Mutating a nanobody against an HMA domain-containing protein

The target is an HMA domain-containing protein from Alphaproteobacteria.

Target sequence: MQKQLFGAALALGLAAAPRVALASDSSTVILDVHHAGCVLCGPIIKSSLLHVPGVNSVAVSQPNGLADVTATIAYDPTQTTPTKLIKVVTNRGYPAEVK

Starting nanobody, numbered sequentially along the chain: QVQLQESGGGLVQAGGSLRLSCAASERSLRNFYVGWYRQAPGKEREFVATISTSGSTYYADSVKGRFTISRDNAKNTVYLQMNSLKPEDTAVYYCAAVLLRGLGPLQYWGQGTQVTVSS

This is the structural model for those sequences.
């Protein structure tokens, strides 16, 4: 597909040139999130994290009947940090820490 | 204590619309996250939609673009407008209200209202 690789492929070489040295690709953090034992708690946590600038994806896993939620977050480390992500959920009353 | 009552369910043809209501008594919903989940026979309950205290909304992928959640704090009621209904939307729909607190959430839910979508 595409277009991504082309005789005007000036774009191909140029697109690679601006990469930062530390490979500013997505980073991943896993948070343990507590007190999340309500039927809407998973969706609230997921929605809250997805709205943070720099977050690319959030997967929330809540084992059966447990109040602990595991949030796996892919994010741009130039825009946000695990500390900021923790604060987003703790500001809503969910204690959290890196797993 | 919060008492939640759902209404507005019924039988509708595929492609049709329904509006569900969740009315609260005894306590204002204005400080609650409110949302809907549904359960079809033999299936696990499924998140549908939630609305925050400030009116921000979030939807399950299966209903996004077809369903709209809204709240009217003066009437102490939350609504779910369901458009373009499909047979797979058939379920009992439950309203839930959650108060987020430092010691953990308090949650309440209603008795449910049946939605049946026929082809």
């Amino acid at each position: 597909m595409q277009k991504q690789l082309f005789g005007a492929a000036l774009a191909l070489g140029l697109a690679a040139a601006p990469r930062v040295a530390l490979a500013s690709d997505s980073s991943t953090v896993i948070l343990d999130v507590h007190h999340a034992g309500c039927v809407l708690c998973g969706p609230i946590i997921k929605s809250s994290l997805l709205h943070v600038p720099g977050v690319n994806s959030v997967a929330v896993s809540q084992p059966n009947g447990l109040a602990d939620v595991t949030a796996t977050i892919a994010y741009d480390p130039t825009q946000t940090t695990p500390t900021k992500l923790i604060k987003v959920v703790t500001n809503r009353g969910y204690p959290a820490e890196v797993k | 204590q919060v008492q939640l009552q759902e209404s507005g369910g019924g039988l509708v043809q595929a492609g049709g619309s329904l509006r569900l209501s969740c009315a609260a008594s005894e306590r204002s919903l204005r400080n609650f996250y409110v949302g809907w989940y549904r359960q079809a026979p033999g299936k696990e309950r499924e998140f549908v939609a939630t609305i925050s205290t400030s009116g921000s909304t979030y939807y399950a992928d299966s209903v996004k673009g077809r369903f709209t959640i809204s709240r009217d704090n003066a009437k102490n009621t939350v609504y779910l407008q369901m458009n373009s209904l499909k047979p797979e939307d058939t379920a009992v729909y439950y309203c839930a209200a959650v108060l987020l607190r430092g010691l953990g959430p308090l949650q309440y839910w209603g008795q449910g209202t049946q939605v049946t979508v026929s082809s």

Nothing here has been measured, and the structures and outcomes alike are computed predictions.

The first round makes Y58W in the binder's CDR2 and L100I in CDR3, and the predicted effect on affinity is strongly detrimental. In the starting design, Y58 lies against target helix residues P43 and S47, while L100 sits among the target's I44, R92 and Y94. The mutant cannot be placed reliably on the target. Either the larger ring or the shifted branch point could be responsible, and the starting design remains the parent.

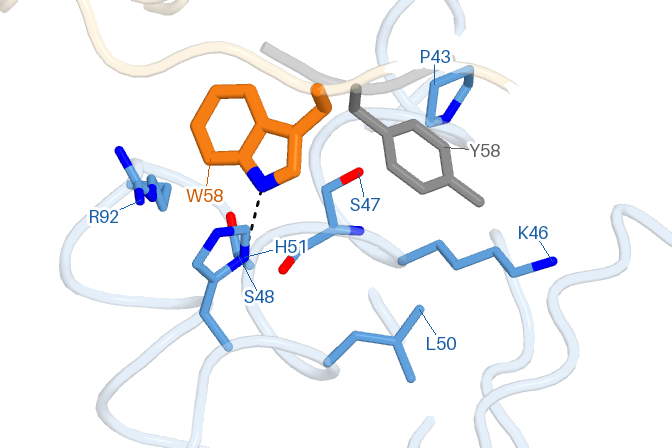
Y58W near target P43, K46, S47 and L50, with the old side chain gray, the new one orange and target residues blue. Throughout, dashed lines are the polar contacts of just the one model drawn; some don't hold up in repeat predictions, and the text doesn't count them.

Next comes P105S in CDR3, for which predicted affinity is essentially unaltered. The proline rests on target H35, C38 and C41, whereas serine only grazes C38, and binder A96 also loses its contact with target L40. That packing seems to contribute little, but with nothing gained the parent keeps its proline.

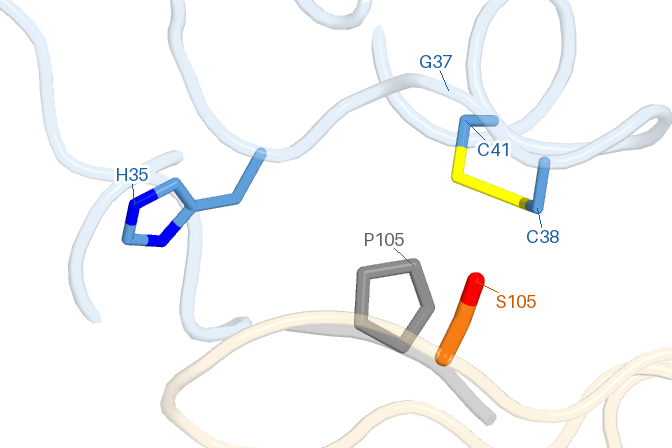
P105S beside target H35, G37, C38 and C41.

If you make L100F on its own, predicted binding goes down sharply. No trustworthy complex emerges to compare with leucine's fit against target I44, R92 and Y94. Phenylalanine is also hydrophobic, so I suspect the trouble is shape, with a flat, rigid ring unable to settle where the branched leucine does.

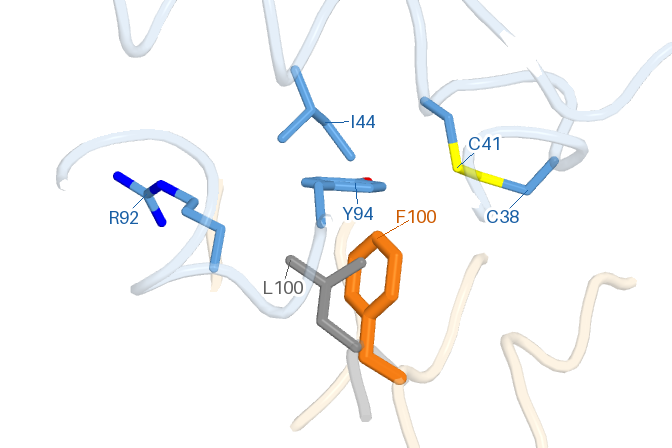
L100F among target C38, C41, I44, R92 and Y94.

The following round examines L100A, and modelled binding is greatly diminished by it. The binding mode becomes uncertain, and a lone methyl group probably cannot reach the target side chains that leucine touches. With both a larger and a smaller residue faring badly, this position appears to need a close fit.

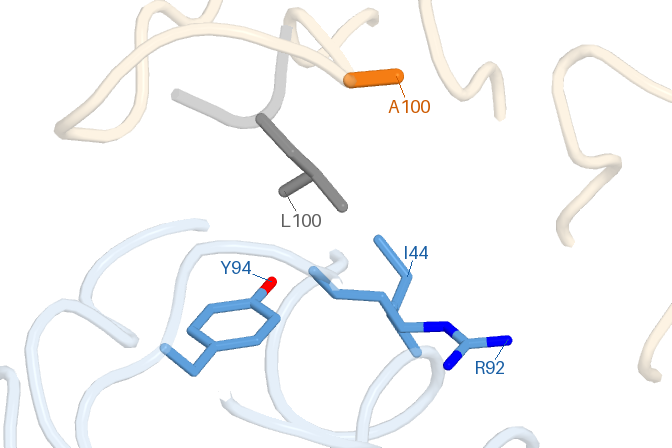
L100A laid onto the parent's pose, with target I44, R92 and Y94.

For the CDR3 mutant V98Y, expected binding is much diminished. The parent's valine packs against target C38 and L40, where a loop runs into a helix. The mutant has no dependable pose, plausibly because a phenol ring needs far more room than this spot offers.

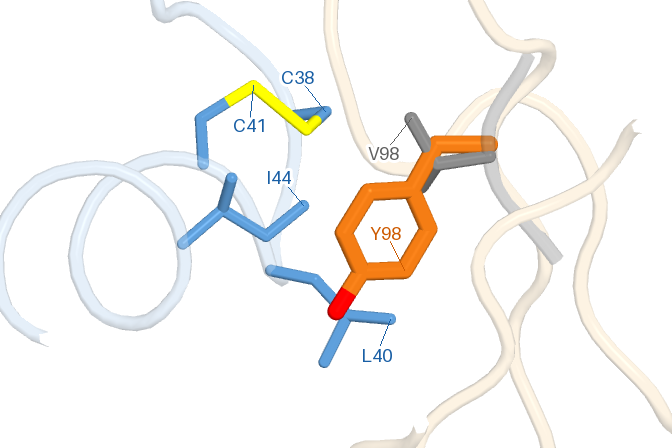
V98Y laid onto the parent's pose, with target C38, L40, C41 and I44.

Pairing L100W with Q107L, also in CDR3, has a severely detrimental effect on predicted affinity. The parent's Q107 touches target C38 and hydrogen-bonds to the backbone of target G37 and V39, bonds that a leucine side chain cannot make. The complex is too uncertain to separate the mutations, although after L100F the still bulkier tryptophan could be explanation enough.

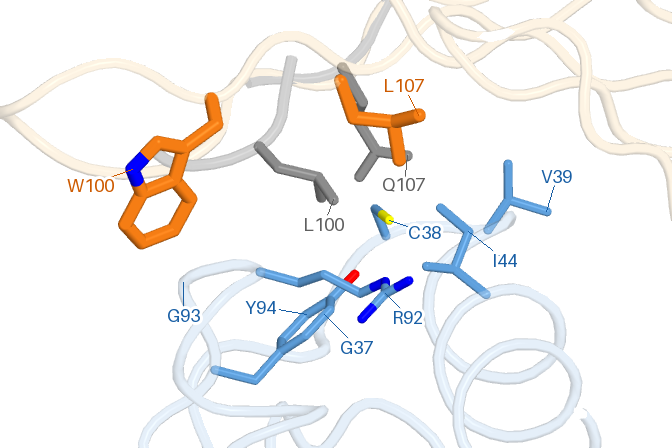
L100W and Q107L laid onto the parent's pose, near target G37, C38, V39, I44, R92 and Y94.

With L100P and P105R together, computed affinity is badly compromised, and there is no credible arrangement to inspect. Proline would give up leucine's reach toward target R92 and Y94 and constrain the loop, while arginine brings a long, charged chain toward target H35, C38 and C41. Serine's tolerance at binder position 105 makes me suspect L100P, but arginine is not tested alone.

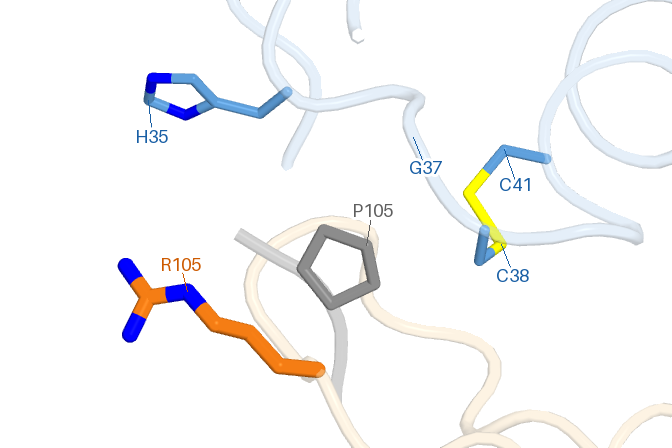
P105R beside target H35, G37, C38 and C41.

If you make Q107F in the same parent, predicted binding stays about where it is. The ring keeps the contact with target C38 but gives up the backbone hydrogen bonds. Nearby, binder L100 loses target I44, and binder P105 trades target C38 for Y94. Either glutamine's bonds are worth little or the new packing compensates for them. The mutation is not carried forward.

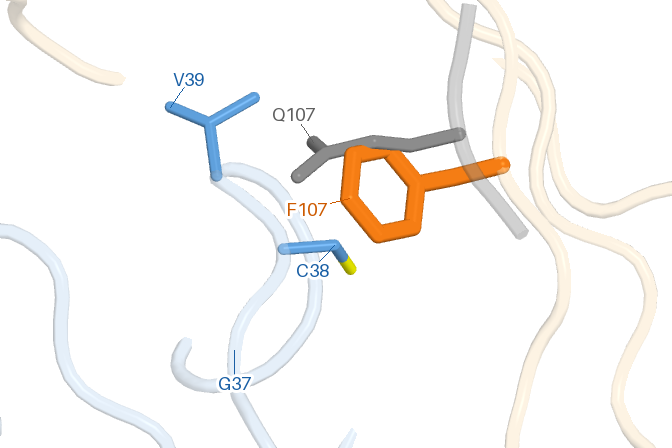
Q107F next to target G37, C38 and V39.

Here Y58D and V98A are examined together, and modelled binding is heavily diminished. Aspartate puts a short, charged group where a ring covered target P43 and S47, and alanine trims the side chain that met target C38 and L40. Lost packing at either site is a reasonable guess, though the mutant's placement is too doubtful to confirm it.

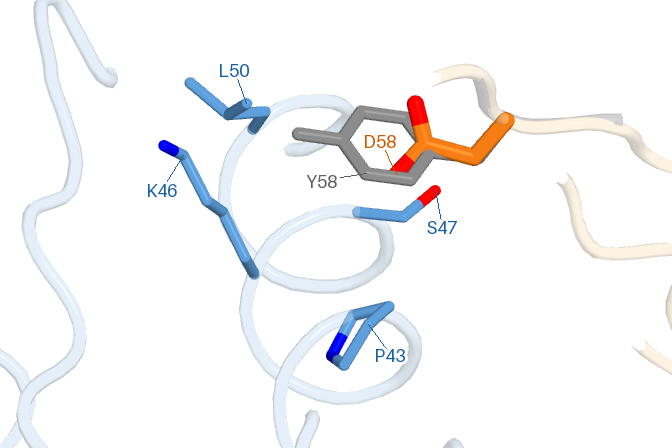
Y58D laid onto the parent's pose, with target P43, K46, S47 and L50.

In the double mutant V98I and Q107L, expected binding is far weaker, with no well-defined complex. Isoleucine adds just one carbon beside target C38 and L40, and leucine removes the polar group facing the target backbone. Since Q107F loses those hydrogen bonds at no clear cost, their loss alone is an unconvincing explanation. Crowding at binder position 98 or a poor fit of leucine at 107 seems more likely.

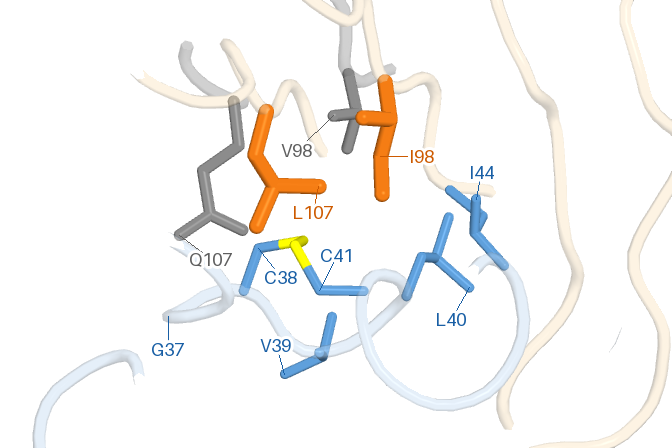
V98I and Q107L with target G37, C38, V39, L40, C41 and I44.

The next round introduces T53P in CDR2 and G102P in CDR3, and the predicted effect on affinity is beneficial. The contacts at these positions do not explain it. Binder residue 53 has no consistent contact with the target before or after, and residue 102 only brushes target H35 and G93 in both forms. Prolines restrict the backbone, so one or both may hold a loop nearer its bound shape. This double mutant becomes the parent.

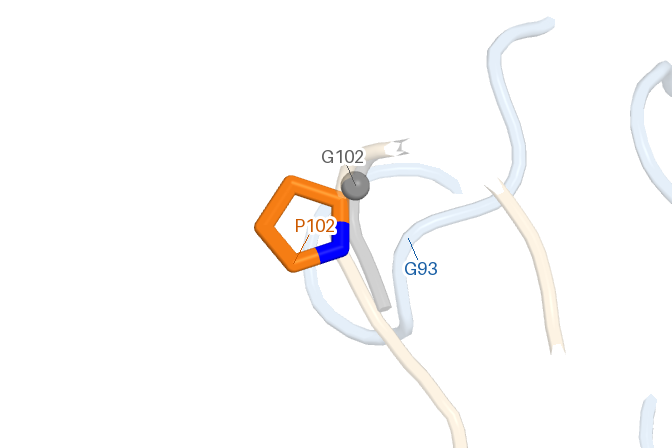
G102P near target G93.

On that background, V98L with P105I leaves computed affinity severely compromised. Both mutations add bulk around target C38, which the parent's valine and proline each touch, and the model no longer settles on a pose. Overcrowding is plausible and would agree with V98Y, but the blame cannot be assigned to either mutation.

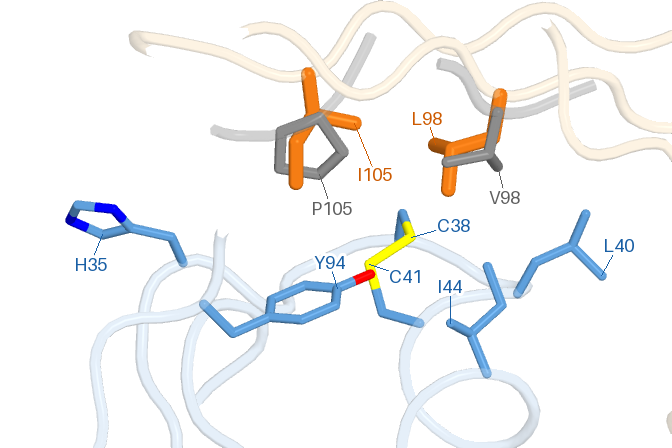
V98L and P105I among target H35, C38, L40, C41, I44 and Y94.

If you make Y58M and P102Y, predicted binding goes down. Methionine touches the same target residues as Y58 does in this parent, namely P43, K46 and S47. Y102 only skims target G93 and no longer reaches H35, and binder Y33 in CDR1 loses a hydrogen bond to target R92. The cost could lie in that bond, in the missing aromatic face at 58 or in a looser CDR3. Both mutations are dropped.

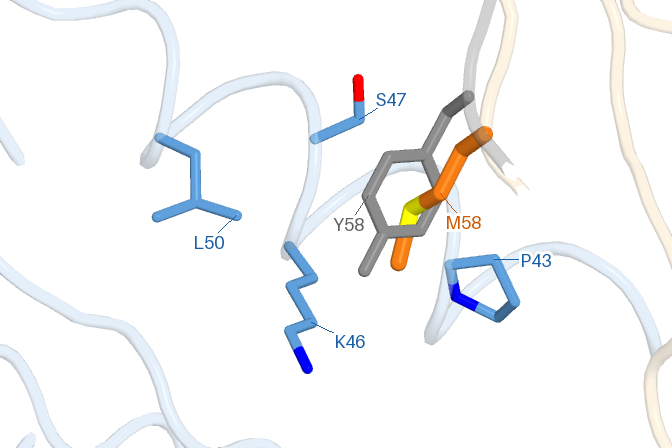
Y58M against target P43, K46, S47 and L50.

Now Y33D in CDR1 is examined with S56I in CDR2, and modelled binding is enhanced. D33 keeps the contact with target I44 and replaces tyrosine's hydrogen bond to target R92 with a salt bridge. I56 packs against target H51, where serine had no lasting contact, and binder Y58 picks up target L50. Charge pairing and wider coverage of the helix could each help, and both mutations pass into the new parent.

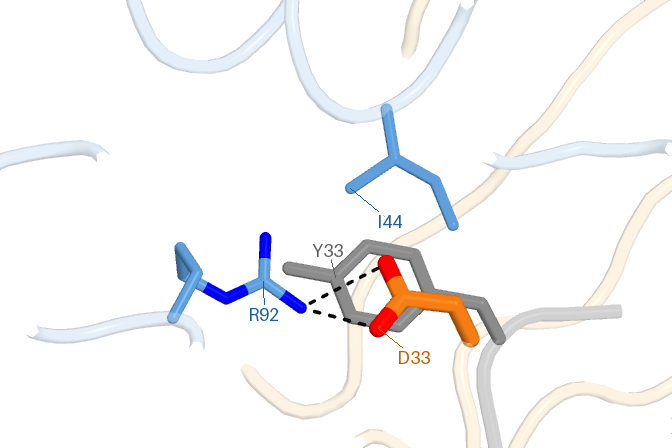
Y33D with target I44 and R92.

For the mutant carrying V98W and Q107F, expected binding is drastically diminished, and its position on the target is unresolved. In this parent V98 nestles among target C38, L40 and I44, while Q107 touches target C38 and bonds to the backbone of V39. Q107F alone is about neutral in the starting design, so tryptophan in the valine's small space is the likelier cause. The parent stands.

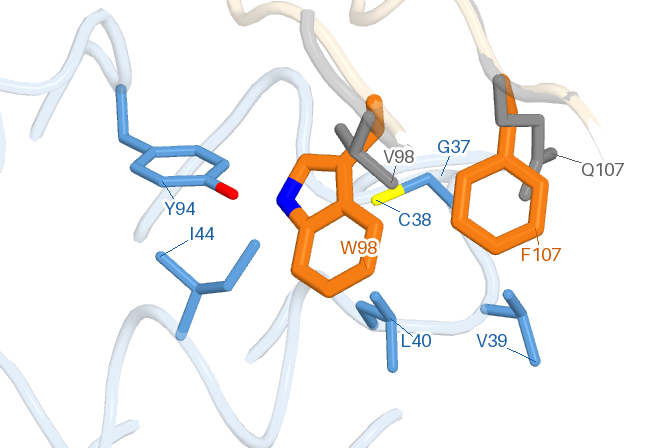
V98W and Q107F laid onto the parent's pose, near target C38, V39, L40 and I44.

With Q107E alone, the predicted effect on affinity is beneficial. Glutamate keeps glutamine's packing on target C38 and its bond to the V39 backbone, and adds packing on target V39 and a bond to the L40 backbone. These residues lie at the start of a helix, where exposed NH groups often welcome a carboxylate, which may explain the gain. Elsewhere, binder T57 gains a backbone hydrogen bond to target H51, and binder A96 loses touch with target L40. The mutation is kept.

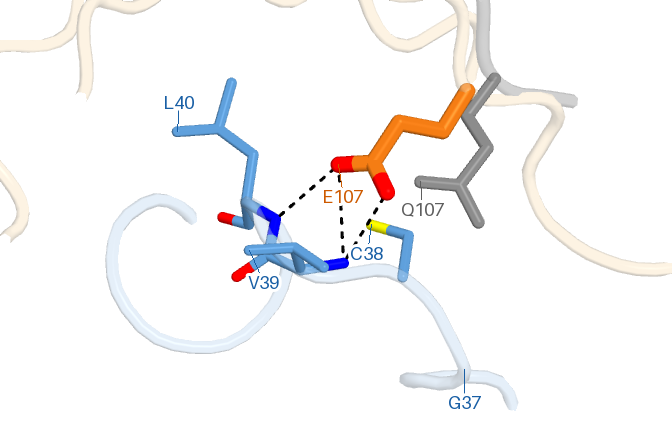
Q107E beside target G37, C38, V39 and L40.

The best design overall carries Y33D, T53P, S56I, G102P and Q107E. It is predicted to bind far better than the starting nanobody, and its interface is modelled with confidence.

Final sequence: QVQLQESGGGLVQAGGSLRLSCAASERSLRNFDVGWYRQAPGKEREFVATISPSGITYYADSVKGRFTISRDNAKNTVYLQMNSLKPEDTAVYYCAAVLLRPLGPLEYWGQGTQVTVSS

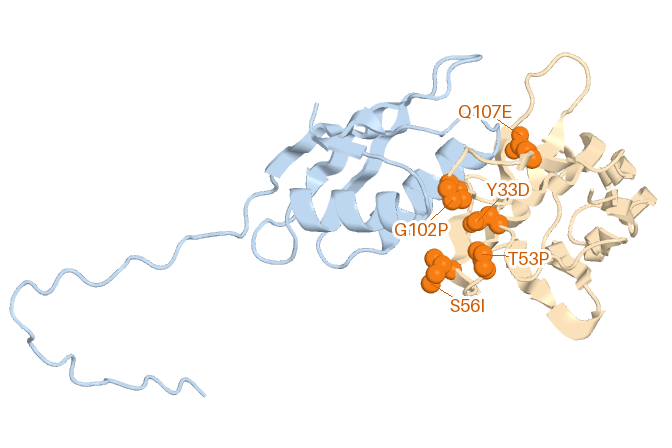
The whole final complex, with the target pale blue, the binder pale orange and the side chains that differ from the start as orange spheres.

What the predictions favor against this target is, first, a closely fitted hydrophobic center. Binder V98 meets target C38, L40 and I44, and binder L100 lies against target R92 and Y94. Every variant that alters either one fares far worse, although only V98Y, L100F and L100A show this in isolation. The binder's framework extends the patch, with Y37, R45 and W109 around target V39 and F47 on target L40 and P43, but those positions are untested.

Around that center, the predictions favor acidic side chains with specific partners: glutamate at binder position 107 for the backbone of target V39 and L40, and aspartate at 33 for target R92. Along the target helix they favor packing, with binder Y58 on K46, S47 and L50 and binder I56 on H51. Prolines at binder positions 53 and 102 also suit the model, though they are supported only as a pair, as are D33 and I56. Position 105 accepts either proline or serine.

The things to avoid, on these predictions, are aromatic bulk at binder positions 98 and 100, shortening L100, and assuming that one hydrophobic residue can stand in for another there. The predicted gains all come from leaving that center intact and changing the residues around it.